# Nanobody changes at the surface of a biotin carboxyl carrier protein

The target is the biotin carboxyl carrier protein subunit of bacterial acetyl-CoA carboxylase.

Target sequence: MRHEIKAEMSGTVWKLLVKVGDSVTTGQEVIILESMKMEVPIESPCAGTVREILSEPEQFVDEGVTLIIVESTD

Starting nanobody, numbered sequentially: EVQLVESGGGLVQPGGSLRLSCAASGGTSRNYVMGWFRQAPGKEREFVAAILMRRGYTAYADSVKGRFTISADNSKNTAYLQMNSLKPEDTAVYYCAKERSGGGLDWGQGTLVTVSS

Backbone model:
Amino acid sequence: MRHEIKAEMSGTVWKLLVKVGDSVTTGQEVIILESMKMEVPIESPCAGTVREILSEPEQFVDEGVTLIIVESTD
Amino acid sequence: EVQLVESGGGLVQPGGSLRLSCAASGGTSRNYVMGWFRQAPGKEREFVAAILMRRGYTAYADSVKGRFTISADNSKNTAYLQMNSLKPEDTAVYYCAKERSGGGLDWGQGTLVTVSS
């Protein structure tokens, strides 16, 4: 099953913590967004494999934009 | 569009306290970072504090840690800056800011805080 990991808030992508093909677990931080010196980690909602990364460091993203697609085994 | 209205500034003695408010209206964001910056005469605007409104993550400038506390009332779309143990060095115009859709910051009008005897 494919899950979209979305931006929780508007901000700039500061770090990508995973790459396509990586395994992730529920609650694992996968991207850090930044706004006004605030670094906010975005977590995977599930365990699975990173299939797509739709964002890049220094890119501004709006709240609700899909950042990463994870494929779960469930 | 988004409007930010600051209030709570004033004159206070060293060691005193003030609470600033910033009420946001006109935006569609559900979760956003609201922050405070300040600008003293002849100086550049500097970051003071920020909060992620719906999750309560906070960040503070080193110069205010332990003295200032940022908080949020999401029912009013309002952030508060509680300023304790104020020093003459805290004298500045305080501006609230909100991350804009599409990038950049929306700014309030500013509220003056003066700390002097």

Every structure and every shift in binding described here is a prediction, and none has been measured.

## CDR1 and CDR3 at target Glu63 and Met36

The first candidate carries Arg30Lys in CDR1, where the arginine's backbone hydrogen-bonds to target Glu63. It ranks about level with the starting design, which remains the reference. Lysine makes the same bond, and keeping both that contact and the positive charge probably leaves little to distinguish them.

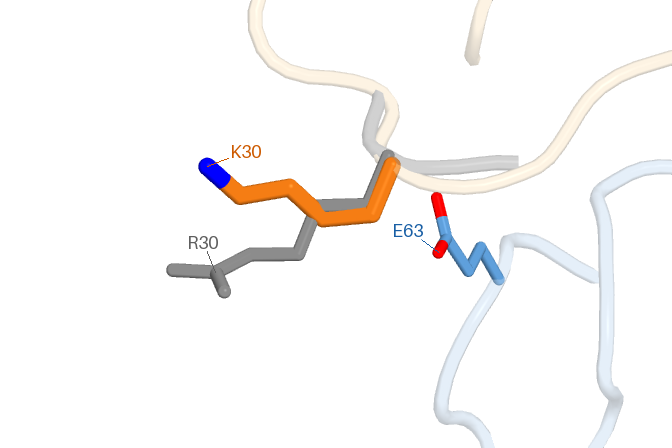
Arg30Lys beside target Glu63, with the old side chain in gray, the new one in orange and target residues in blue. Throughout, dashed lines are the polar contacts of just the one model drawn; the discussion ignores those that don't recur across predictions.

The next candidate combines Ser29Gly, Arg30Tyr and Glu99Val. Ser29 only grazes target Glu63, Arg30 bonds to it through the backbone, and Glu99 in CDR3 lies against target Ser10, Ser35 and Phe60, hydrogen-bonding to Ser35. The combination ranks higher and becomes the reference. Gly29 and Tyr30 meet Glu63 as their predecessors did, while Val99 rests against target Met36. A nonpolar side chain may suit this spot better than a charged one, but no single change can take the credit.

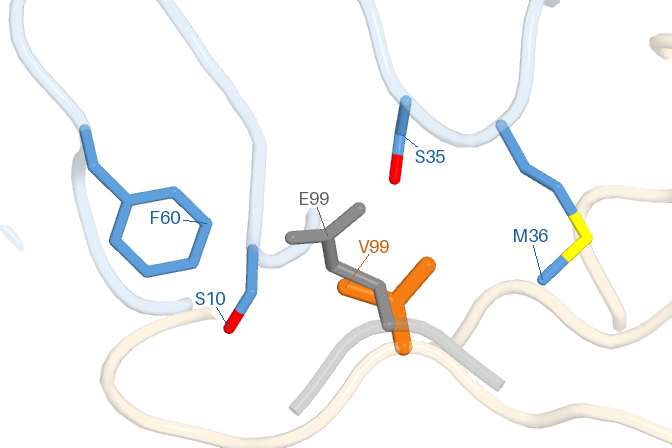
Glu99Val with target Ser10, Ser35, Met36 and Phe60.

Gly29Arg puts a long, positive side chain where the glycine skims target Glu63. The candidate ranks lower and is dropped. Despite the nearby acid, arginine finds no lasting partner on the target. The loop may prefer glycine's small size or backbone freedom.

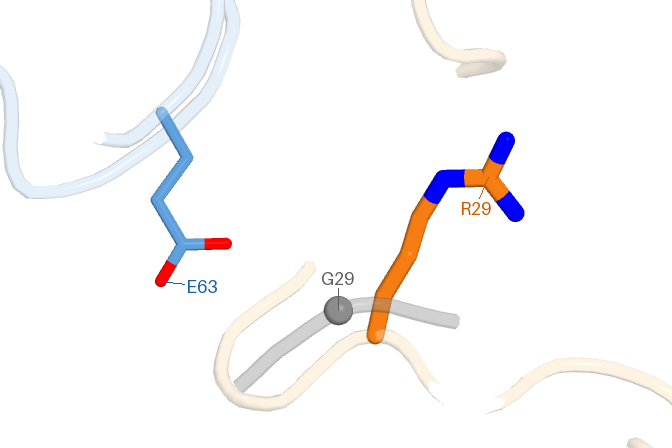
Gly29Arg near target Glu63.

In CDR3, Leu105Phe replaces a leucine that now only brushes target Met36. This change ranks higher and is carried forward. The phenylalanine sits against Met36, plausibly because a broad aromatic ring offers the methionine's polarizable sulfur and methyl group more surface than leucine does.

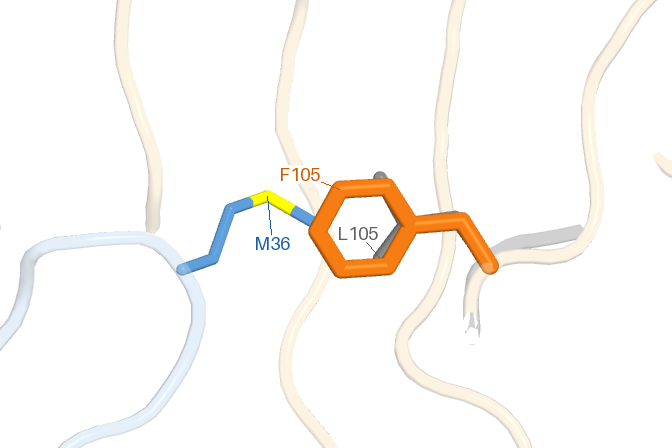
Leu105Phe beside target Met36.

## Around target Met36 and Glu8

Ala50Gly removes a CDR2 methyl group that rests on target Met36. The result ranks lower, so the alanine stays. Glycine makes only faint contact with target Met36 and Met38, which suggests that the methyl fills useful space.

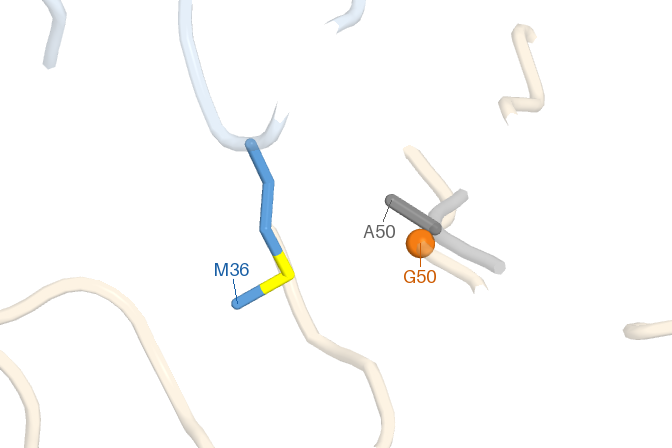
Ala50Gly beside target Met36.

Asn31Glu, Met34Gln and Phe105Arg come together. Asn31 hydrogen-bonds to target Glu8 and, through its backbone, to Glu63; binder Met34 hardly reaches target Met36, while Phe105 lies against it. This candidate ranks far lower and is set aside. Glu31 touches target Glu8 and Met9, bringing two negative charges close. Gln34 and Arg105 only graze Met36, and binder Phe37 loses its contact there. Repulsion and poorer nonpolar packing are both plausible causes, though their shares cannot be separated.

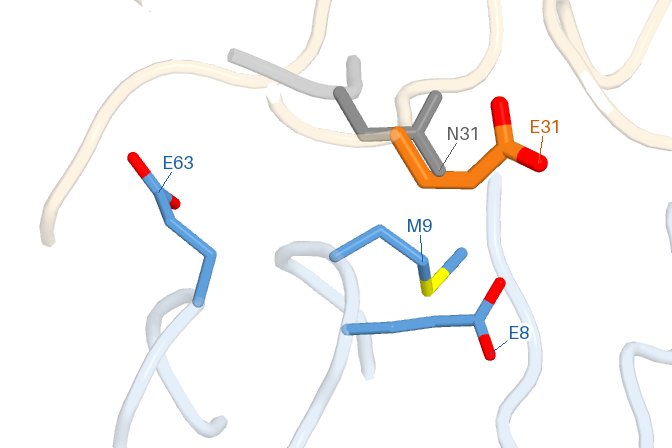
Asn31Glu with target Glu8, Met9 and Glu63.

Ala50Ser adds a hydroxyl to the alanine that touches target Met36. It ranks higher, giving a new reference. Serine keeps that contact and adds a hydrogen bond to the Met36 backbone. Taken with glycine and alanine, this suggests that the position benefits from a small side chain, and more so from one that also satisfies a backbone polar group.

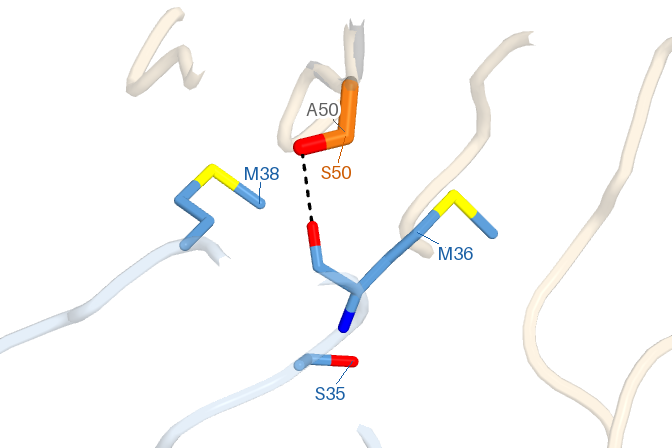
Ala50Ser with target Ser35, Met36 and Met38.

Gly35Asp introduces an acid at a binder glycine in marginal contact with target Met36. The candidate ranks far lower and is discarded. No reliable binding arrangement emerges, so its contacts cannot be read. One possibility is that there is neither room nor a partner for a charge here.

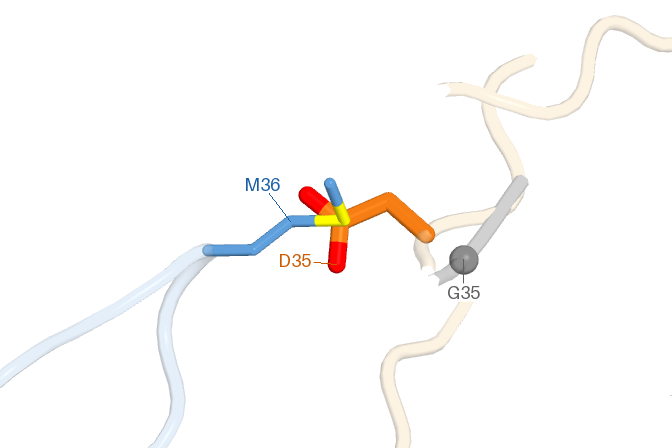
Gly35Asp near target Met36, with the variant laid onto the reference pose.

Another candidate joins Gly29Leu, Tyr30Arg and Val99Glu. Gly29 skims target Glu63, the Tyr30 backbone bonds to it, and Val99 in the current reference touches target Ser10, Met36 and Phe60. The trio ranks far lower, and the reference holds. Leu29 and Arg30 make no stable target contact, Glu99 retains only Ser10, and binder Asn31 loses its bonds to Glu8 and Glu63. A new salt bridge from binder Arg54 to target Glu8 apparently cannot compensate. The cost may lie in a disturbed CDR1, the restored charge at position 99, or both.

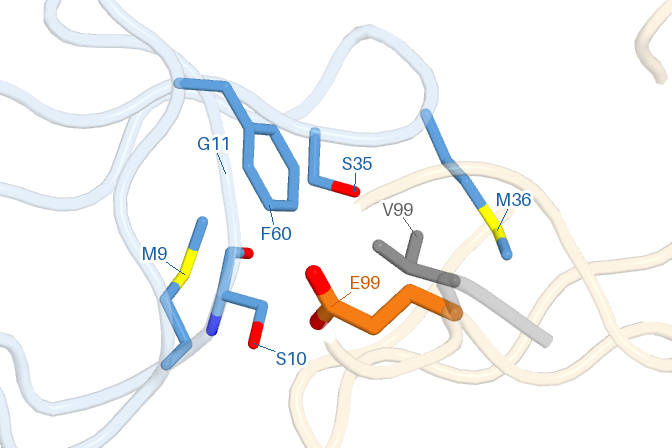
Val99Glu with target Met9, Ser10, Gly11, Ser35, Met36 and Phe60.

Phe105Glu exchanges the ring lying against target Met36 for a carboxylate. It ranks lower, and phenylalanine is retained. Glutamate scarcely meets Met36, and the bond from binder Tyr30 to target Glu63 is among the losses elsewhere. Leucine, arginine and glutamate all make scant contact with Met36 in these comparisons, consistent with a preference for a large nonpolar face.

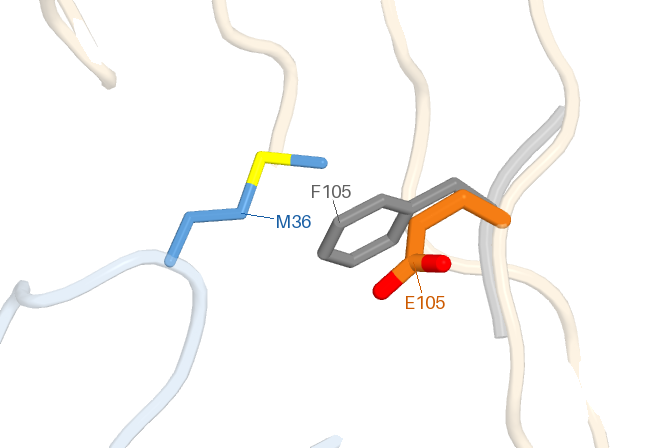
Phe105Glu beside target Met36.

With Gly29Tyr, an aromatic ring replaces the glycine at the fringe of target Glu63. The ranking is lower and the change is not kept. Tyrosine gains no steady contact, binder Tyr30 loses its bond to Glu63, and Asn31 switches to the backbone of target Glu8. As with arginine, bulk here seems to unsettle the loop while adding nothing to the interface.

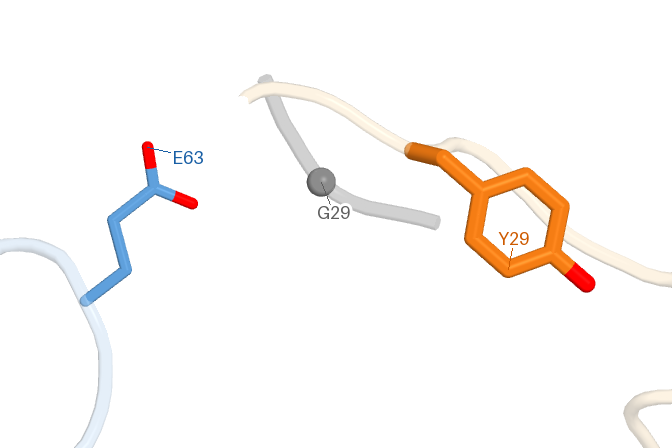
Gly29Tyr near target Glu63.

Ala97Glu alters the base of CDR3, where alanine just reaches target Met36. This candidate ranks far lower and is dropped. The longer glutamate does press against Met36, but binder Phe37 loses that contact, and the hydrogen bonds from Arg55 to target Pro41 and from Ser101 to target Asp62 disappear. The likely problem is a charge crowding the methionine's nonpolar surroundings.

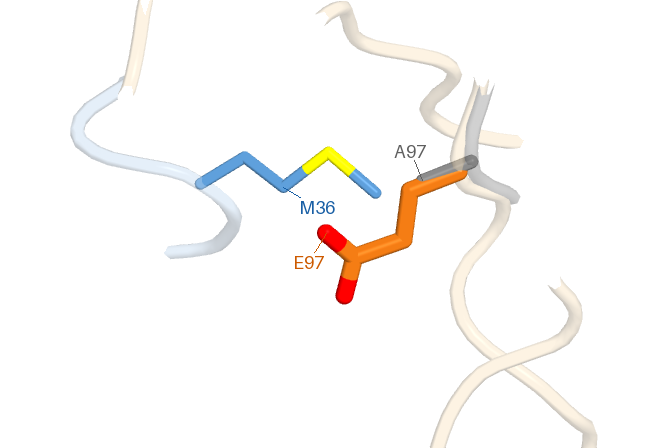
Ala97Glu beside target Met36.

## CDR2 along target Met38

Ile51Leu shifts the branch point of a side chain that only brushes target Met38. The candidate ranks lower, so isoleucine remains. Leucine is equally peripheral; binder Arg55 loses its bond to the target Pro41 backbone, while Asn31 gains one to the Glu8 backbone. These contacts do not clearly explain the result.

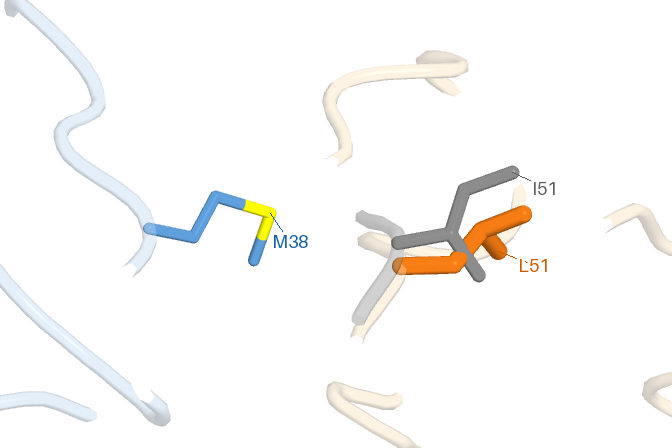
Ile51Leu near target Met38.

Ile51Asn, Tyr57Phe and Thr58His are tried as a set. Ile51 and Thr58 graze target Met38, whereas Tyr57 lies across Met38, Val40 and Pro41. The set ranks far lower and is not adopted. The nanobody is modelled in a different pose, with none of the new residues in steady target contact. A polar residue at the usually inward-facing position 51 might destabilize CDR2, but either other change could contribute.

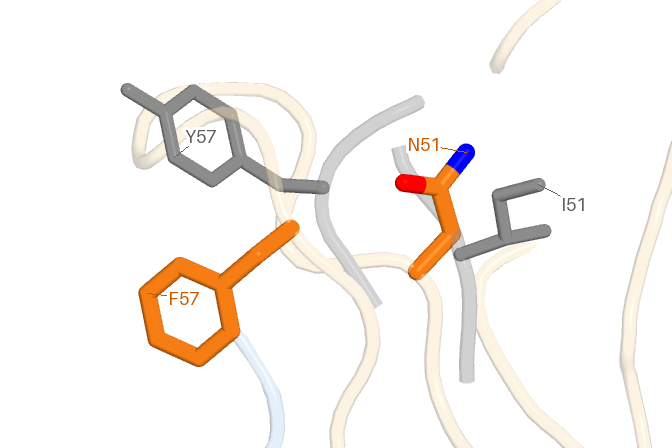
Tyr57Phe and Ile51Asn, with the reference binder laid onto the new pose and no target residue close enough to draw.

## CDR1 and CDR3 facing the target's methionines

Val33Tyr enlarges a CDR1 residue nestled against target Ser35, Met36 and Met38. It ranks far lower, leaving the reference unchanged. Tyrosine keeps those neighbors and also reaches target Met9, but binder Phe37 parts from Met36 and Leu52 from target Val40. The ring probably wedges apart surfaces that fit closely around valine.

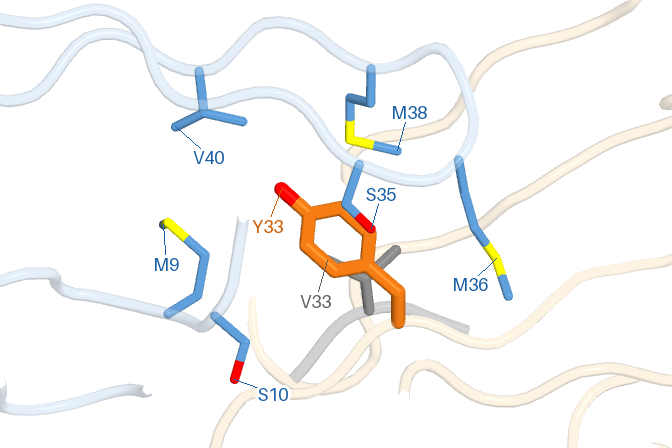
Val33Tyr with target Met9, Ser10, Ser35, Met36, Met38 and Val40.

Lys98Met removes the charge from a CDR3 residue with only a glancing contact to target Met36. This candidate ranks lower, and lysine stays. Methionine makes no more contact, binder Asn31 shifts its bond to the backbone of target Glu8, and Arg55 loses its bond to target Pro41. The effect may be indirect, through loop shape.

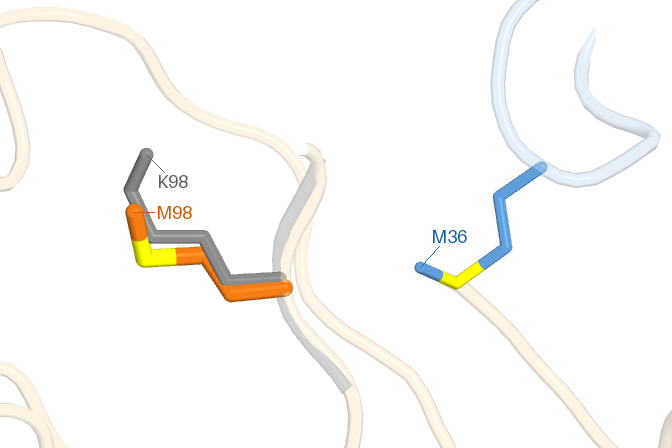
Lys98Met near target Met36.

## The whole interface

The best design overall carries Ser29Gly, Arg30Tyr, Ala50Ser, Glu99Val and Leu105Phe. It ranks far higher than the start in predicted binding, and its interface is modelled with moderate confidence.

Final nanobody: EVQLVESGGGLVQPGGSLRLSCAASGGTGYNYVMGWFRQAPGKEREFVASILMRRGYTAYADSVKGRFTISADNSKNTAYLQMNSLKPEDTAVYYCAKVRSGGGFDWGQGTLVTVSS

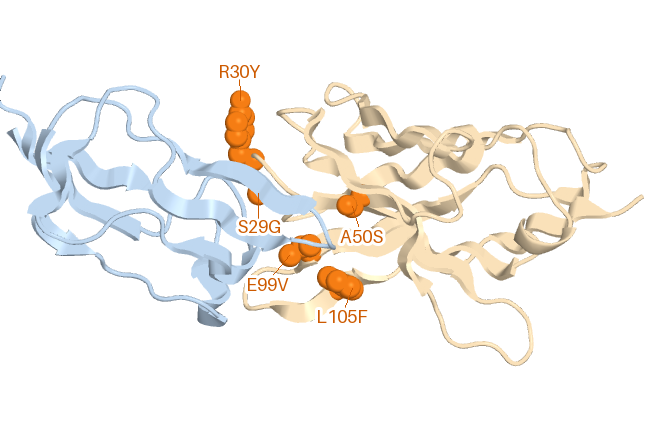
The final complex, with the target in pale blue, the binder in pale orange and side chains that differ from the start as orange spheres.

The predictions favor a snug, mostly nonpolar enclosure for target Met36, formed by binder Val33, Phe37, Phe47, Ser50, Val99 and Phe105. Single changes support an aromatic ring at 105, a small hydrogen-bonding side chain at 50 and a compact one at 33, while valine at 99 is supported only in combination. Alongside, binder Leu52, Tyr57 and Ala59 supply nonpolar surface for target Met38 and its neighbors.

Polar contacts hold the target's acidic residues: Asn31 and Arg55 meet Glu8, the backbones of Tyr30 and Asn31 meet Glu63, and Ser101 and Gly102 meet Asp62. The predictions also favor keeping binder Gly29, Ile51 and Lys98, although they make little contact. They disfavor acids near Met36 at binder positions 35, 97 and 105, probably also acids at 31 and 99, and added bulk at 29 or 33.